# A minibinder on the helices and loops of an archaeal SprT-like protein

The surface this binder covers belongs to an archaeal SprT-like domain-containing protein. It is built largely of helices and loops, and it mixes leucines and methionines with histidines, serines and charged side chains. The binder is a helical miniprotein of 81 residues. Nothing here has been assayed: the structures and all effects on binding are a model's predictions.

Target sequence: MDPPSFPTELLATLSSRLTEEEAPFLPHLERELRLEWLDPDSSSLGNTHFEMNHHDLFKRRRLRSPPGPVTIGLHPMLVDDEVLLRHTLVHELLHAAGLLEHTERHTKLADEIAPPPTLSSSPVLRSLREGAISASGEKYWVCASCGYEWERRTMRKPARCLKCAKLM

Starting binder: QSRFFRGFQPILKALAILLNQMNPDIDEDKAMRLALQIQQALGFDGPDEASIRRALERYKDFIDVDEEVVERVERLLRRLR

Folding the sequences together gives this model.
Amino acid sequence: MDPPSFPTELLATLSSRLTEEEAPFLPHLERELRLEWLDPDSSSLGNTHFEMNHHDLFKRRRLRSPPGPVTIGLHPMLVDDEVLLRHTLVHELLHAAGLLEHTERHTKLADEIAPPPTLSSSPVLRSLREGAISASGEKYWVCASCGYEWERRTMRKPARCLKCAKLM
Amino acid sequence: QSRFFRGFQPILKALAILLNQMNPDIDEDKAMRLALQIQQALGFDGPDEASIRRALERYKDFIDVDEEVVERVERLLRRLR
């Protein structure tokens, strides 16, 4: 399986949105960054891996030194979900660029540059929703008052029975 | 074919627990956004309880989550370690 495409356009976008002080690794990523597909059993949609420990990485960031090899992994299920793939990749690119913590700015930048998809537009998010419903073990809602049953098609328990309107 | 892998199961169970005990006013897009943020926290240096709590706190006005629910979610996620 071919590796994910190198994100030249997104790196240019990040360069236009970030200062070197905010993102000191960014100028080095053309040389240092590689992309790979994660194991299908991975627990994450994406990750960023540096070859050095956390202490040394923060020192490199402060000194604006190159980070060394950086690997971004993307979950293979994203192949069919371009919008979520792009959102996930930008999230990880910000880490690779030197935004090492999950701050509000990190989240806002990722959302502005590559907004996440809605549930209706994302096969991956719909698959996660289906998995959460199955993991709950409850496939039907049941009214304790009248016994009426209907299929669970939402994650949220309804306030009232669809048939008798009494509190669930 | 199956699109859910064994690695996602703890996060799906945590999401199911949250949704079954939640404020009826939460919409599903916000719930899925929270699930995505929890996934993102798992992707950098592994599961991080502090990042999970920060994500839950960000949505506290939409999620009526007590400490017992937080502890159940954290226990499920520790299985990834």

At the outset, binder helix 1 lays Phe8 and Leu12 against the target's Leu128. Helix 2 runs from the target's Arg129, past Leu84, to a group of histidines. Each mutant is made from the best design so far, called the template, and is compared with it.

## The binder's N-terminus and first two helices

The main point about F4L/Q40P is that it is predicted to weaken the interaction greatly. Binder Phe4 has no steady contact, whereas Gln40 hydrogen-bonds to the target's His87 and rests on His91. The mutant cannot be placed reliably on the target. Proline lacks glutamine's hydrogen-bonding groups and tends to disrupt helices, so it is the likelier culprit, although the changes are not tested apart.

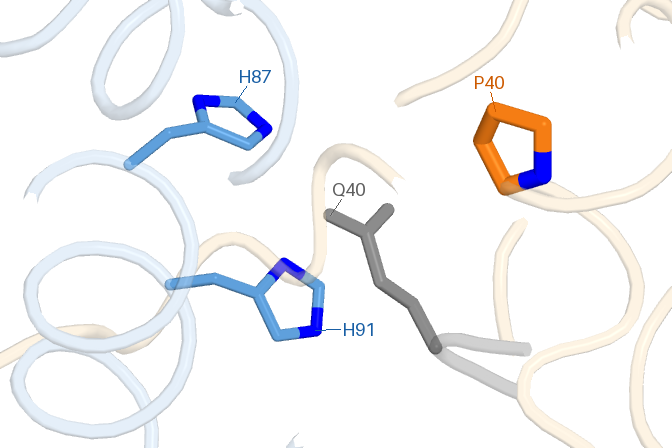
Q40P, laid onto the earlier pose beside target His87 and His91, with the old side chain gray, the new one orange and target residues blue. In every panel, a dashed line is a polar contact in that particular model; a bond that most other predictions lack is treated as absent in the text.

For Q9R, the predicted effect is an increase in binding. Gln9, in binder helix 1, has no lasting contact, and arginine only grazes the target's Ala135. Elsewhere, binder Glu28 gains packing against target Met155. The longer side chain may help seat the helix, but so light a touch explains little. This mutant becomes the template.

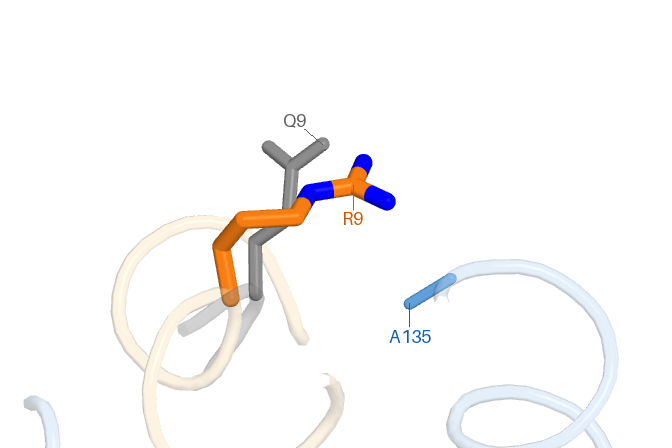
Q9R beside target Ala135.

Built into the template, F8Y/E28Y/R33I loosens predicted binding severely. Binder Phe8 had packed on the target's Ser43, Ser44, Leu45 and Leu128, Glu28 had formed a salt bridge with Arg129, and Arg33 had leaned on Pro116. No dependable pose remains. Losing the charge pair or adding a hydroxyl to a packed ring could each be costly.

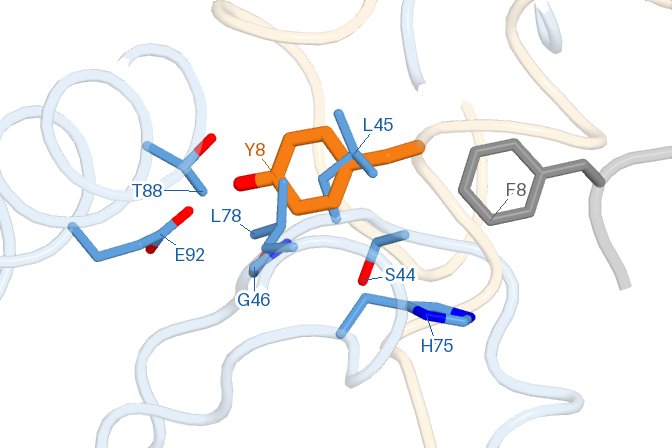
F8Y, laid onto the earlier pose, among target residues including Ser44, Leu45 and His75.

With G43S in place, the binder is predicted to fall far short of the template. Gly43, in helix 2, skims the target's His102, and serine skims both His91 and His102. Binder Gln40 gains a backbone hydrogen bond to His91, while binder Phe4 leaves target Pro40 and Phe5 leaves Met77 and Leu128. Serine may sit awkwardly in this pose, though its own contacts hardly account for so large a loss.

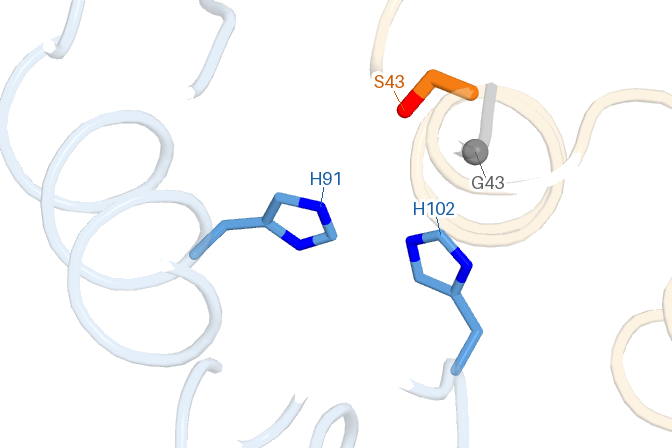
G43S near target His91 and His102.

The expectation for F8I/R81M is much weaker binding. Arg81, at the binder's C-terminus, has no steady partner. Isoleucine replaces the Phe8 ring that lay on target Leu128 and the Ser43 to Leu45 loop, and the mutant finds no convincing pose. This arrangement may depend on the ring, but the two changes cannot be separated.

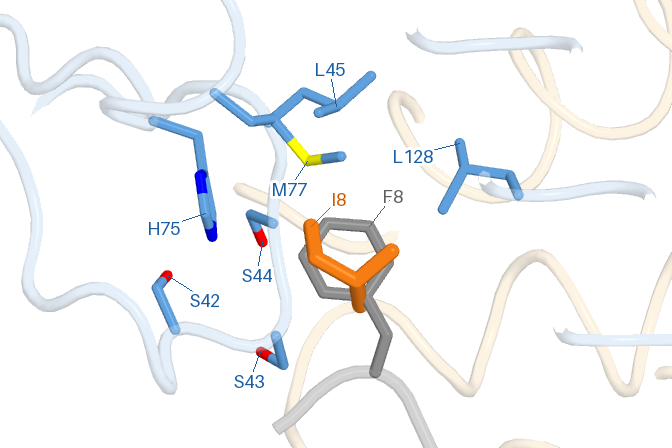
F8I among target residues including Ser43, Leu45, Met77 and Leu128.

## Along the binder's second helix

The E28D/D29N mutant is computed to engage the target less strongly than the template does. Binder Asp28 keeps glutamate's salt bridge to target Arg129 and its packing on Met155. Binder Asn29 still hydrogen-bonds to the backbone of target Leu119 but no longer packs on Thr118. A distant salt bridge, from binder Arg58 to target Glu104, also disappears. The local loss is at position 29, which hints that aspartate fits better there.

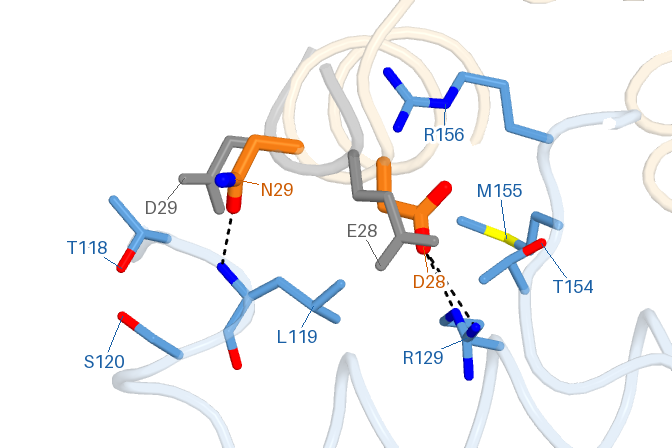
E28D/D29N with target Thr118, Leu119, Arg129 and Met155.

What matters about A41R/F44I/L80V is a large predicted weakening of the interaction. In the template, binder Ala41 brushes target His102, Phe44 packs on His54, His95 and Leu100, and Leu80 rests on the target's Ser43. With one side chain enlarged and two reduced, the binder has no reliable placement, and no single change can be blamed.

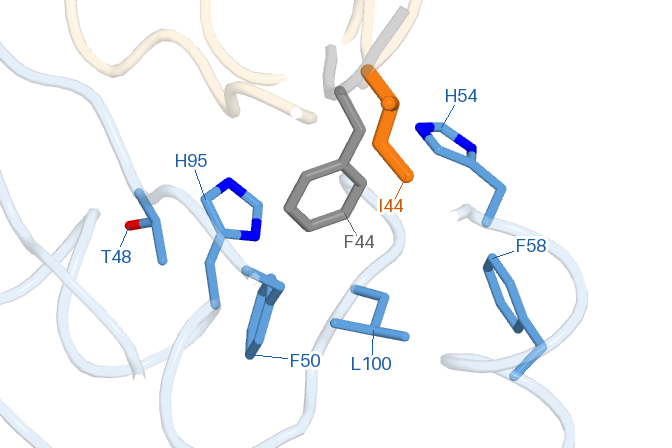
F44I among target residues including His54, His95 and Leu100.

For E28A/Q39R/F44M, the calculation returns a steep decrease in binding. Alanine cannot keep binder Glu28's salt bridge to target Arg129. Arginine puts a charge where binder Gln39 packed on target Leu45, and methionine replaces the Phe44 ring beside the target's histidines. The pose is again uncertain, perhaps because both ends of helix 2 are disturbed together.

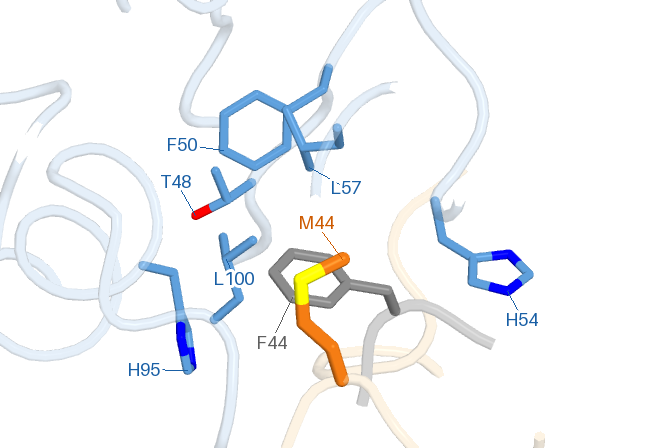
F44M among target residues including Phe50, His54, His95 and Leu100.

Introduced into the template, R9S/A41F loosens modelled binding sharply. Binder Arg9 and Ala41 had only grazed target Ala135 and His102, respectively, yet no credible pose survives. Those slight contacts do not explain the result. Serine gives up the arginine that helped earlier, and a rigid phenyl ring may crowd the histidine.

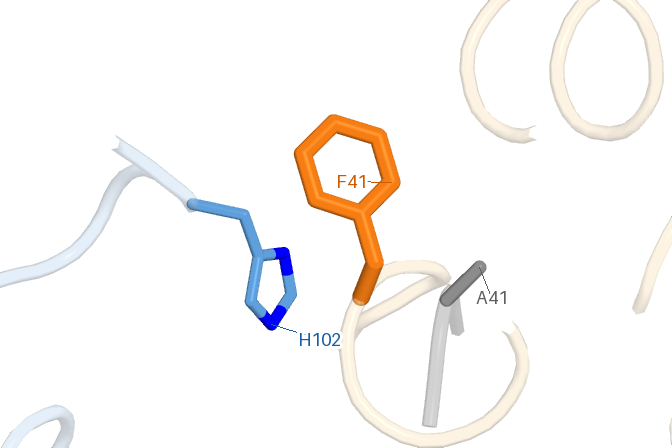
A41F beside target His102.

## Around the target's Arg129 and His102

With K13E/E28D/Q37R in place, the binder is predicted to outbind the template, in a shifted pose. Binder Lys13 had brushed target Ala135, and Glu13 has no steady contact. Binder Asp28 retains the Arg129 salt bridge and Met155 packing, adds packing on Arg129 and Thr154, and hydrogen-bonds to the target backbone at Met155 and Arg156. Binder Gln37 had scarcely reached target Thr107 and Asp111, whereas Arg37 forms a salt bridge with Asp111.

Binder Asp25 also gains a backbone hydrogen bond to target Arg156, while binder Phe4 and Phe5 lose packing. The new polar contacts plausibly outweigh that loss, but E28D cannot take sole credit, having also appeared in a poorer mutant. All three changes are carried forward.

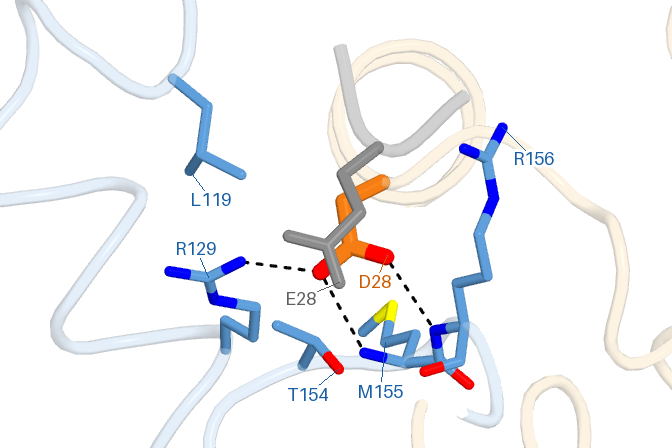
E28D with target Arg129, Thr154, Met155 and Arg156.

The forecast for R33N/A41Q/G43S is stronger binding, and the pose moves again. Binder Asn33 keeps only a trace of arginine's packing on target Pro116. Gln41 packs on the target's His102, which alanine only skimmed, and binder Ser43 now hydrogen-bonds to target Ser44. Binder Phe44 gains packing on target His95 and His102, although Leu42 loses a backbone hydrogen bond to His102.

G43S alone was very damaging on an earlier template, so serine's value seems to depend on a pose that offers its hydroxyl a partner. This mutant is the new template.

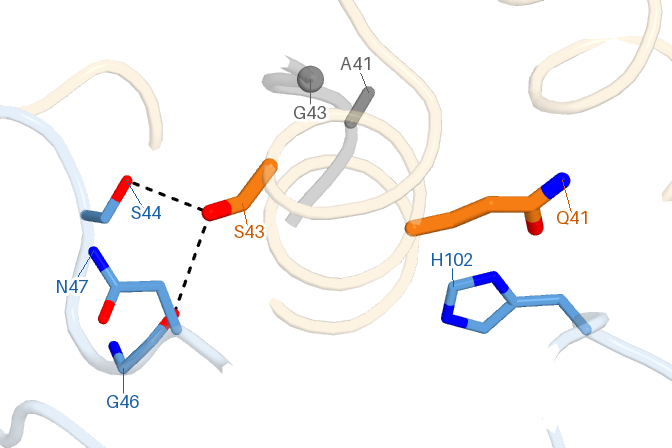
G43S and A41Q near target Ser44 and His102, with the old binder laid onto the new pose.

The Q41H mutant is expected to hold the target less firmly than the template does. Histidine packs on target His102 as glutamine did, and binder Asp29 gains packing on target Thr118. However, binder Ser43, Asp45 and Arg58 lose their hydrogen bonds to target Ser44, His102 and Thr107, respectively. The stiffer ring probably nudges these partners out of register. Gln41 stays.

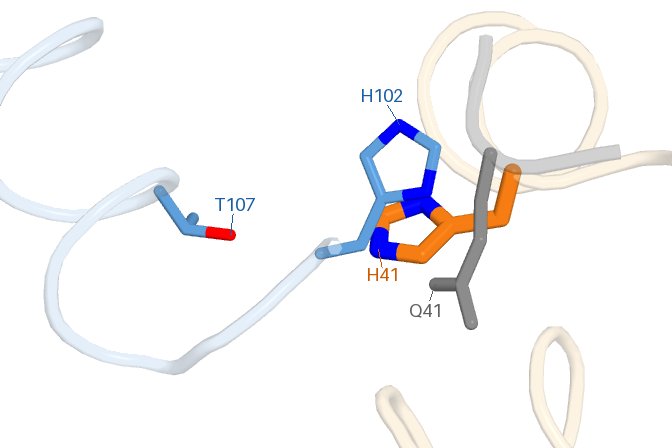
Q41H with target His102 and Thr107.

## The target's serine loop and neighbouring patches

The essential point about F8I/L12V is that it strengthens the predicted interaction. By now binder Phe8 packs on target Met77, and isoleucine lies against Asp41 instead. Val12 keeps leucine's contact with target Leu128. Binder Ile11 gains a backbone-to-backbone hydrogen bond with target Ser43, and binder Gln39 moves its hydrogen bond from that serine's backbone to Leu45's. Binder Phe44 adds packing on target Thr48.

Smaller side chains may let helix 1 approach the loop more closely. F8I was part of a much poorer mutant before, so the pose or the accompanying change evidently matters. Both changes are kept.

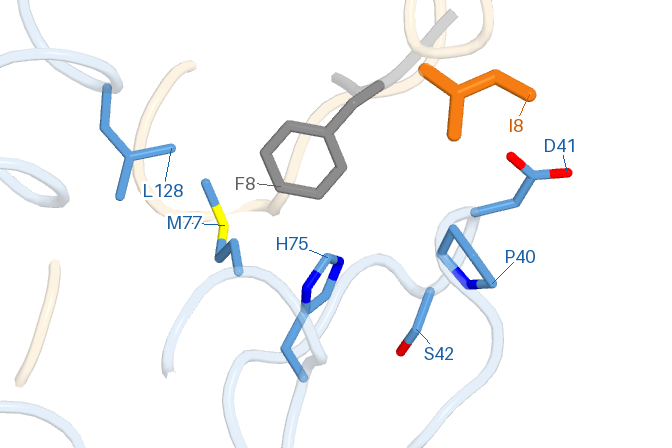
F8I among target residues including Asp41, Ser42 and Met77.

For Q39A/F44E, computed binding increases, with another shift in pose. Alanine gives up binder Gln39's packing on target Ser44 and its hydrogen bond to the Leu45 backbone. Binder Phe44 had packed on target Thr48, Phe50, His95, Leu100 and His102. Glu44 keeps only His102, to which it also hydrogen-bonds, and sits near the like charge of target Glu92.

Meanwhile, binder Phe5 and Ile8 settle on target Ser43, and Ile8 pairs backbones with Ser42, as Ile11 loses its bond and Pro10 and Glu13 leave target Leu128. These trades do not clearly explain the gain, though a carboxylate may suit a histidine-rich site. The mutant becomes the template.

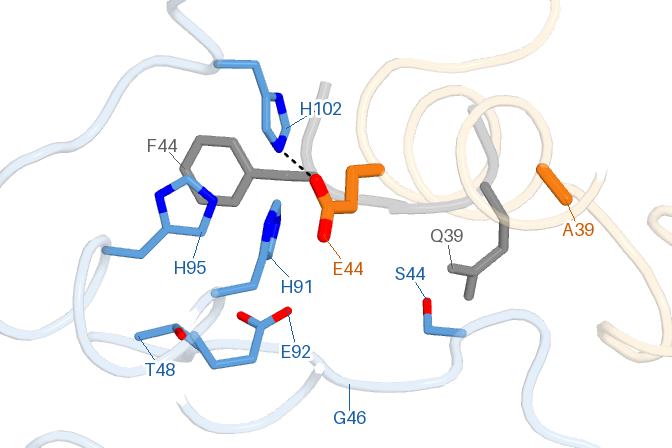
F44E and Q39A with target residues including Ser44, Glu92, His95 and His102.

Engineered into the template, I26E/D28Y/D45T greatly loosens predicted binding. Binder residue 26 trades a faint contact with target Arg156 for faint ones with Arg153 and Thr154, and Thr45 loses aspartate's light touch on His102. Binder Tyr28 packs on target Arg129, Ile133, Arg153 and Thr154 and hydrogen-bonds to Ser136 and the Arg153 backbone. Yet aspartate's salt bridge and its bonds to the Met155 and Arg156 backbone are gone. Binder Pro24 takes up backbone bonds there, while Asn20, Asp25 and Asp29 lose contacts. The added packing seems a poor substitute for the charge pair.

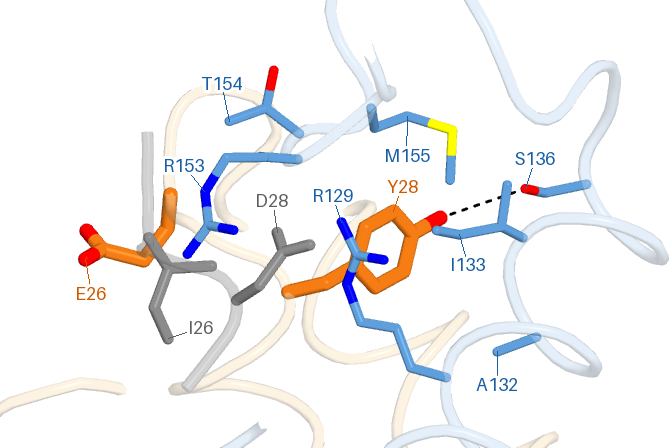
D28Y and I26E with target residues including Arg129, Ser136, Arg153 and Thr154.

## The interface as a whole

The best design is the template that acquired Q39A/F44E. It also carries F8I/Q9R/L12V/K13E/E28D/R33N/Q37R/A41Q/G43S, has a confidently modelled interface, and is predicted to bind far better than the starting binder.

Final binder: QSRFFRGIRPIVEALAILLNQMNPDIDDDKAMNLALRIAQQLSEDGPDEASIRRALERYKDFIDVDEEVVERVERLLRRLR

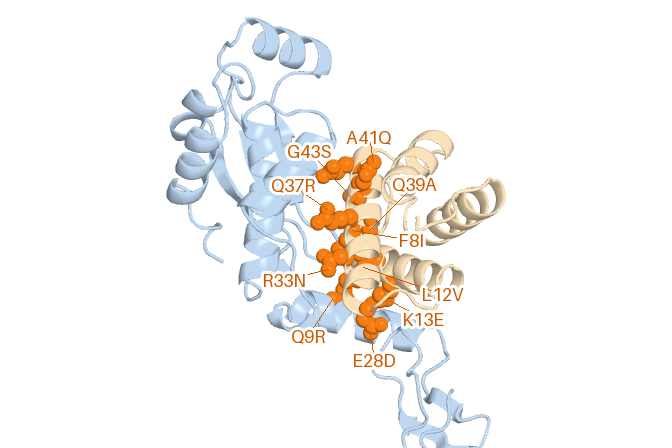
The final complex, with the target pale blue, the binder pale orange and side chains that differ from the start as orange spheres.

The predictions favor a carboxylate at binder position 28, facing the target's Arg129. Every mutant without one fares far worse, although each carries other changes. They also favor Asp29 against the target's Leu119 backbone, Arg37 opposite Asp111, and Arg9, which ends up hydrogen-bonded to Ser127.

The target's leucines are covered by mostly nonpolar side chains: binder Val12 and Met32 on Leu128, and Leu36 on Leu45 and Leu84. Positions 32 and 36 are never varied, so their preferences are untested. The target's serine loop accepts backbone pairing from binder Ile8 and hydrogen bonds from binder Gln40 and Ser43. Near target His102, the predictions favor binder Gln41 and, together with Ala39, Glu44.

They argue against proline within helix 2, rings at position 41 and loss of the charge at position 28. Changes at positions 8 and 43 appear in both better and much worse mutants, so neither should be moved to another design without its context.